Q: How can an antibody grip a site where lysines and acidic side chains lie among small hydrophobic patches and exposed backbone? The target is a bacterial AsnC/Lrp ligand binding domain-containing transcription regulator.

Target sequence: MSAKAFVMVKVEPAATRKVVEQLKKLSGAVVYEVLGPYDIVLDIEADTQKDLTAVLRNSVRTQVGVTVSVTCICF

Starting Fv, numbered sequentially along each chain: VH: EVQLQQSGAELVKPGASVKLSCKASGYSFDDYSFHWVKQRPGQGLEWIGLIKADYGKTYYNEKFKTRATLTVDKSSSTAYMQLSSLTSEDSAVYYCARTEGSGGSINTIVWGTGTTVTVSS VL: QIVLTQSPALMAASPGEKVTITCSVSSSSVYFYLHWYQQKSETSPKPWIYGASNLASGVPIRFSGSGSGTSYSLTISSLEAEDAATYYCQQALRYPYTFGGGTKLEIK

A: It must cover nonpolar surface while replacing the hydrogen bonds that polar groups otherwise make with water. Every structure and outcome here is computed rather than measured.

Q: What do light-chain Phe32 to Val and Leu93 to Tyr do?

A: Phe32 rests against target Lys50 and Ala54, while Leu93 touches target Leu26 and pairs its backbone with Ser27. The variant is a predicted loss. It cannot be placed reliably on the target, so the cause is unclear.

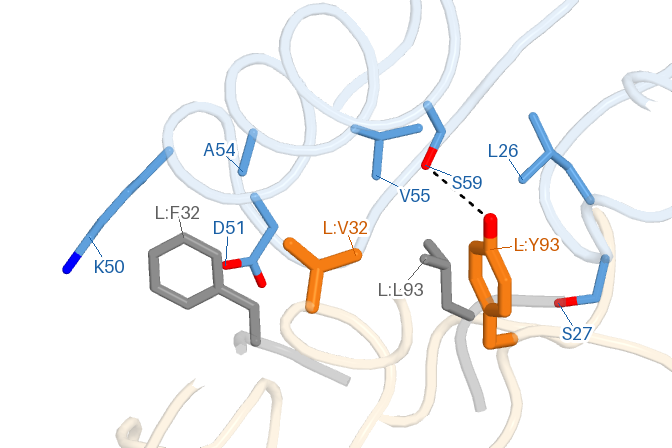
Light-chain Phe32 to Val and Leu93 to Tyr near target Leu26, Ser27, Lys50 and Ala54, with old side chains gray, new ones orange and target residues blue. In every panel, a dashed line is a polar contact in that particular model; the text counts only contacts that most of the models share.

Q: And heavy-chain Ser102 to Thr with light-chain Tyr97 to Arg?

A: Ser102 hydrogen-bonds to target Glu45, and Tyr97 to target Ser27. The pair is expected to hurt, again without a dependable structure to explain why.

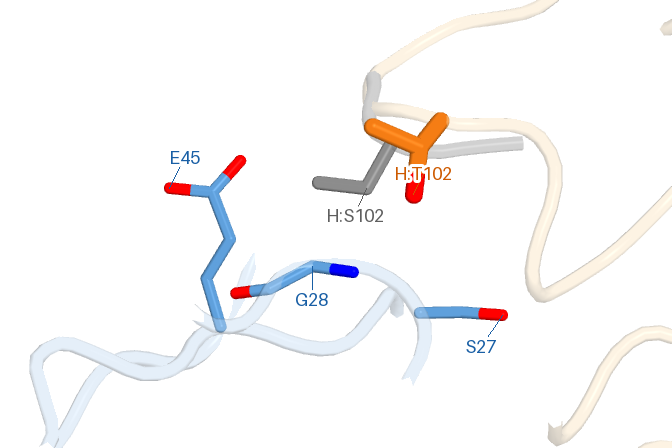
Heavy-chain Ser102 to Thr near target Ser27, Gly28 and Glu45.

Q: What about light-chain Ser29 to Val and Phe32 to Asn?

A: Ser29 has no stable partner, and Phe32 lies against target Lys50 and Ala54. This predicted gain becomes the current lead. Asn32 hydrogen-bonds to target Asp51, light-chain Tyr31 bonds to target Lys50, and light-chain Val30 meets target Ala54. A smaller residue at 32 may let the loop settle closer.

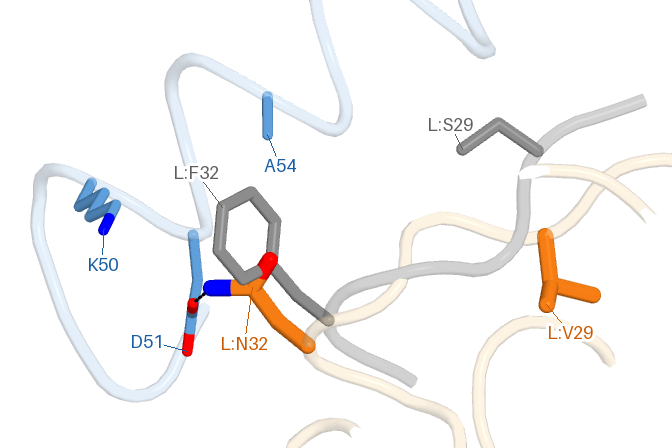
Light-chain Ser29 to Val and Phe32 to Asn, with target Lys50, Asp51 and Ala54.

Q: How do heavy-chain Ser33 to Thr and Ile106 to Met fare?

A: Neither original residue consistently touches the target. The variant comes out ahead in the prediction, and both mutations are kept. The contacts do not explain it: neither replacement engages, and heavy-chain Lys52 loses a salt bridge to target Glu45.

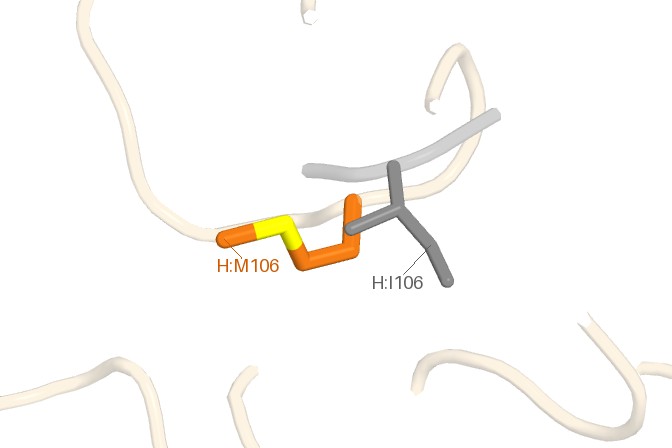
Heavy-chain Ile106 to Met, with no target residue close enough to draw.

Q: What if heavy-chain Ser102 alone goes to Gly?

A: Serine bonds to target Glu45, and replacing it brings a large predicted loss. That bond disappears, as does the one from light-chain Tyr97 to target Ser27. The hydroxyl probably anchors a loop that glycine leaves more flexible.

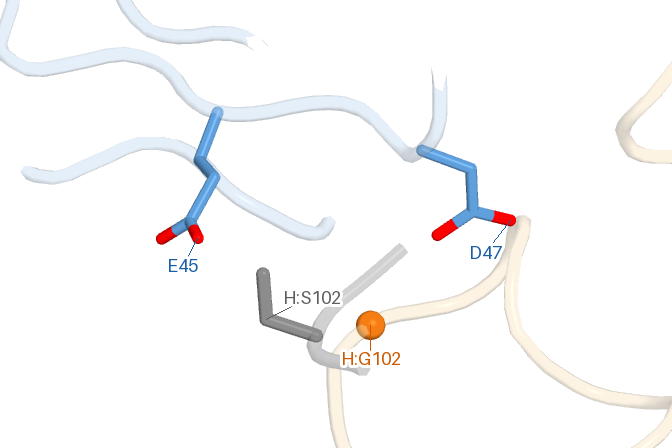
Heavy-chain Ser102 to Gly near target Glu45 and Asp47.

Q: Consider heavy-chain Glu100 to Asn with light-chain Tyr31 to Trp, Asn32 to Asp and Arg94 to Glu.

A: On the target, Glu100 grazes Asp47, Tyr31 bonds to Lys50, and Asn32 to Asp51; Arg94 bonds to the Gln22 backbone and lies along Lys25 and Leu26. The set is computed to be unfavorable. Those hydrogen bonds vanish, and Asp32 sits beside target Asp51, where like charges probably repel.

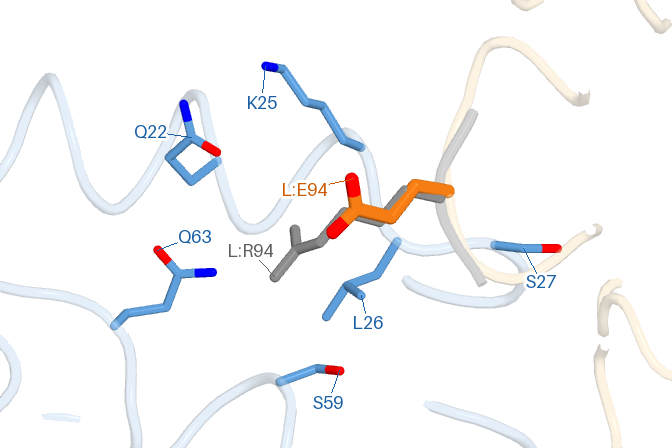
Light-chain Arg94 to Glu near target Gln22, Lys25 and Leu26.

Q: And heavy-chain Tyr59 to Pro and Gly104 to Ser, with light-chain Tyr31 to Gln and Tyr97 to Leu?

A: Tyr59 and Gly104 skim target Ala29 and Ser27, respectively, while Tyr31 and Tyr97 bond to target Lys50 and Ser27. The prediction is essentially unchanged, so the current lead stays. All three tyrosine positions disengage, perhaps offset by Ser104 meeting target Ser27 and by new light-chain bonds to target Ser27 and Asp47.

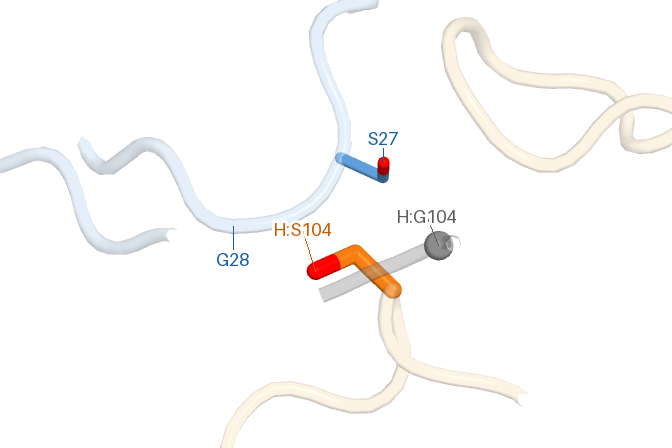
Heavy-chain Gly104 to Ser beside target Ser27 and Gly28.

Q: What follows from heavy-chain Glu100 to Ile and Gly101 to Tyr?

A: Both originals only brush target Asp47. The mutations are predicted to destabilize the complex. Ile100 has no steady partner, while Tyr101 reaches target Met1 and Ser2, possibly at a cost to the loop's shape.

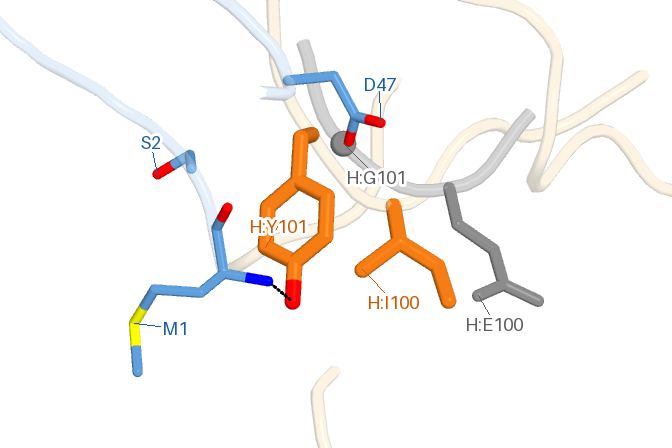
Heavy-chain Glu100 to Ile and Gly101 to Tyr, with target Met1, Ser2 and Asp47.

Q: How about light-chain Asn32 to Tyr and Tyr95 to Met?

A: Asn32 bonds to target Asp51; Tyr95 covers target Lys25 through Ser27 and pairs with the Lys25 backbone. This variant falls far behind in the prediction. No reliable arrangement emerges, perhaps because two anchoring points change together.

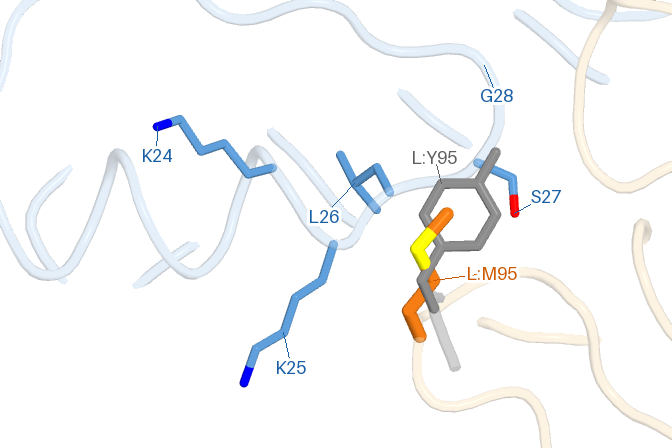
Light-chain Tyr95 to Met beside target Lys25, Leu26 and Ser27.

Q: And light-chain Asn32 to Gly by itself?

A: Asn32 touches and hydrogen-bonds to target Asp51. Glycine is computed to be favorable and joins the current lead. It hardly reaches Asp51, so that bond appears dispensable; extra room or backbone freedom may matter more.

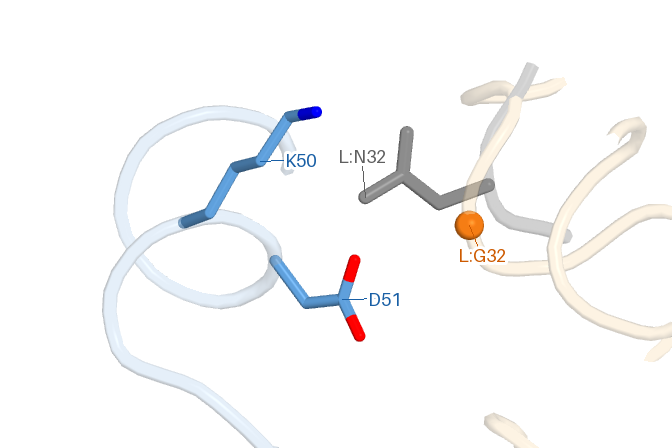
Light-chain Asn32 to Gly near target Lys50 and Asp51.

Q: What of heavy-chain Phe29 to Ser and Ser102 to Gly, plus light-chain Val29 to Ser and Arg94 to Met?

A: Neither position 29 has a steady partner; Ser102 bonds to target Glu45, and Arg94 engages target Gln22 and Leu26. The predicted loss is large. Met94 touches target Lys25, but the bonds to Gln22 and Glu45 go, along with light-chain Tyr97's bond to target Ser27. Given its effect alone, Gly102 is the likeliest cause.

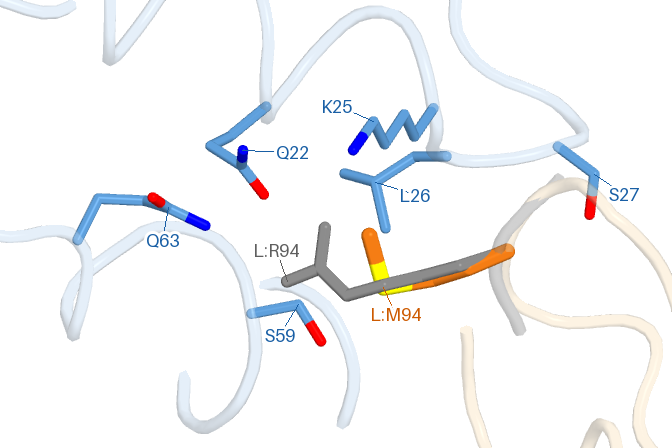
Light-chain Arg94 to Met near target Gln22, Lys25 and Leu26.

Q: Take heavy-chain Ser105 to Tyr with light-chain Arg94 to Val.

A: Ser105 sits against target Asp47, and Arg94 engages target Gln22 and Leu26. The combination is expected to hurt. Tyr105 still meets Asp47, while Val94 touches target Lys25 and Leu26 without the Gln22 bond. Either the ring's bulk or valine's short reach could be responsible.

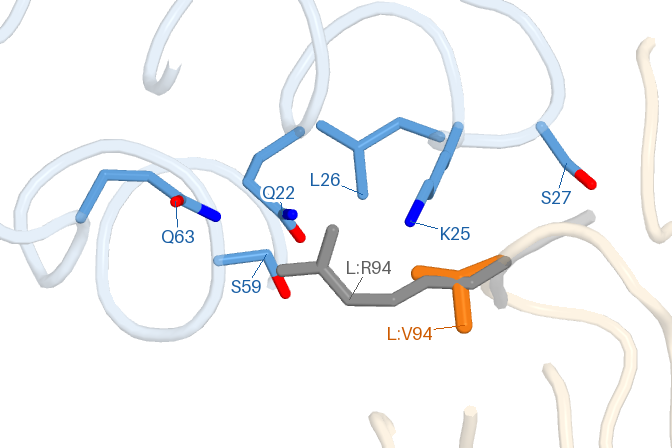
Light-chain Arg94 to Val near target Gln22, Lys25 and Leu26.

Q: What about heavy-chain Asn107 to His with light-chain Gly32 to Leu, Leu93 to Phe and Arg94 to Leu?

A: On the target, Asn107 grazes Asp47 and Gly32 grazes Asp51; Leu93 holds Leu26 and Ser27, and Arg94 holds Gln22 and Leu26. The variant is computed to be strongly unfavorable. Leu94 covers target Lys25 and Leu26, but Phe93 keeps only its backbone bond, and Leu32 presses against target Lys50 and Asp51. Hydrophobic bulk beside those charges may be costly.

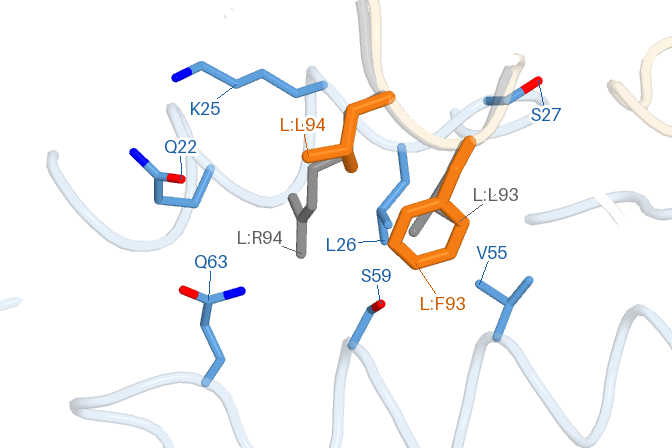
Light-chain Leu93 to Phe and Arg94 to Leu, with target Lys25, Leu26 and Ser27.

Q: And heavy-chain Ser102 to Asn and Met106 to Ile, with light-chain Tyr33 to Leu and Arg94 to His?

A: Their target partners are Glu45 for Ser102, Asp47 marginally for Met106, Asp51 and Val55 for Tyr33, and Gln22 and Leu26 for Arg94. A large predicted loss follows. Asn102 bonds to target Gly28 and Glu45, but Leu33 scarcely reaches Val55, and light-chain Tyr97 loses its bond to target Ser27. Losing the ring at 33 may contribute.

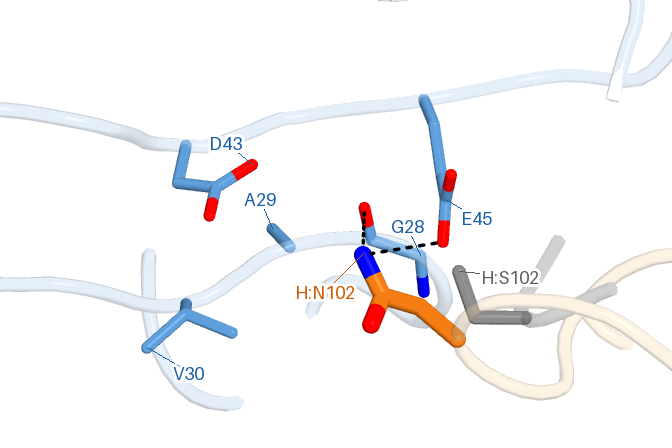
Heavy-chain Ser102 to Asn near target Gly28 and Glu45.

Q: How do light-chain Tyr31 to Asn, Gly32 to Asn, Arg94 to Leu and Tyr97 to Phe fare?

A: Tyr31 now lacks a steady partner, Gly32 skims target Asp51, Arg94 engages target Gln22 and Leu26, and Tyr97 bonds to target Ser27. The mutations are predicted to stabilize the complex, and all enter the current lead. On the target, Asn32 bonds to Asp47 and Asp51, Leu94 covers Lys25 and Leu26, and Phe97 rests on Ser27. Light-chain Ser28 and Val30 also reach target Asn58. The broader footprint may explain the gain, though no mutation can be credited alone.

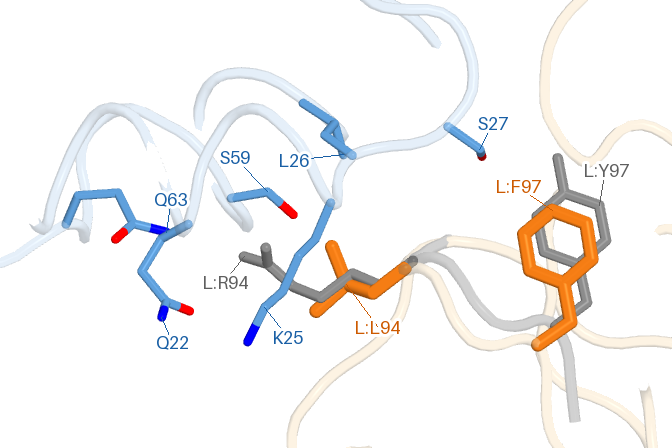
Light-chain Arg94 to Leu and Tyr97 to Phe, with target Lys25, Leu26 and Ser27.

Q: What happens with heavy-chain Gly104 to Ile and light-chain Tyr33 to Leu?

A: Gly104 bonds through its backbone to target Ser27, and Tyr33 lies on target Val55. This is expected to hurt badly. Ile104 touches Ser27 without that bond, Leu33 nearly loses Val55, and the contacts with target Asn58 disappear, suggesting that the binder shifts.

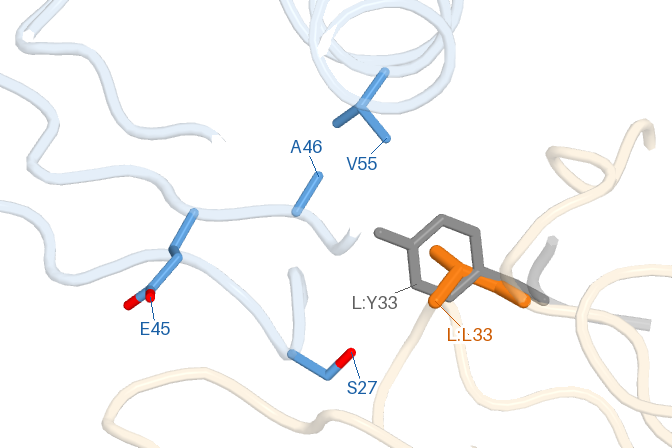
Light-chain Tyr33 to Leu, with target Ser27, Glu45 and Val55.

Q: And light-chain Val29 to Ser with Asn32 to Phe?

A: Val29 brushes target Asn58, while Asn32 bonds to target Asp47 and Asp51. The variant comes out far behind in the prediction. Phe32 meets target Asp51, Ala54 and Val55, but the bonds to both aspartates and Asn58 are gone. The ring probably displaces its loop.

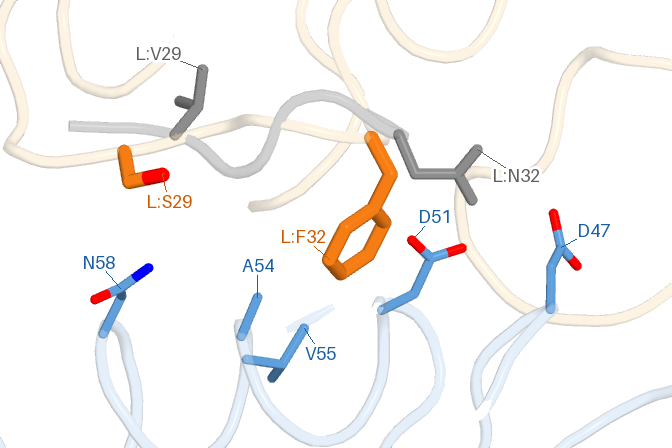
Light-chain Val29 to Ser and Asn32 to Phe, with target Asp47, Asp51 and Asn58.

Q: Which design is best overall, and what does this target want?

A: The current lead, far ahead of the start in the prediction, carries heavy-chain Thr33 and Met106 with light-chain Val29, Asn31, Asn32, Leu94 and Phe97.

Its sequence: VH: EVQLQQSGAELVKPGASVKLSCKASGYSFDDYTFHWVKQRPGQGLEWIGLIKADYGKTYYNEKFKTRATLTVDKSSSTAYMQLSSLTSEDSAVYYCARTEGSGGSMNTIVWGTGTTVTVSS VL: QIVLTQSPALMAASPGEKVTITCSVSSSVVNNYLHWYQQKSETSPKPWIYGASNLASGVPIRFSGSGSGTSYSLTISSLEAEDAATYYCQQALLYPFTFGGGTKLEIK

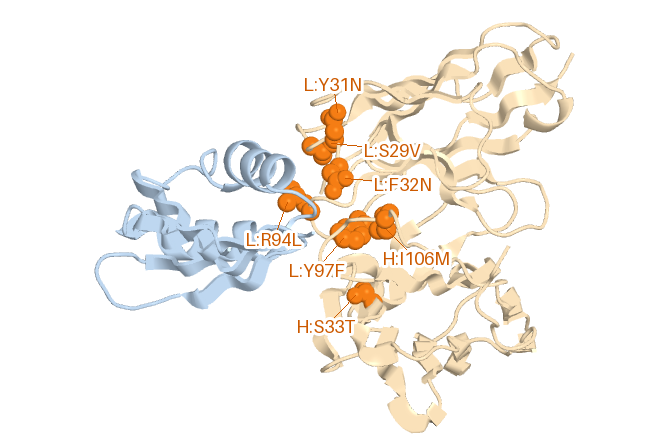
The final complex, with the target pale blue, the binder pale orange and side chains that differ from the start as orange spheres.

A: The predictions favor an interface carried mainly by the light chain. Its residues 92 to 95 offer backbone hydrogen bonds to target Lys25 and Ser27, while Leu93, Leu94, Tyr95 and Phe97 cover that stretch with aliphatic and aromatic side chains. Light-chain Val30 and Tyr33 cover the target's Ala54 and Val55 patch, and light-chain Ser28 bonds to target Asn58. Light-chain position 32 does best as Gly or Asn; variants with hydrophobic, aromatic or acidic residues there fall behind, as do those with Leu at light-chain 33, though always alongside other mutations.

In the heavy chain, the predictions favor small residues: Gly104 by target Ser27, Ser105 by target Asp47, and Ser102. Although Ser102's bond to target Glu45 is not among the final contacts, every variant replacing it is a predicted loss, and glycine there is the clearest mutation to avoid.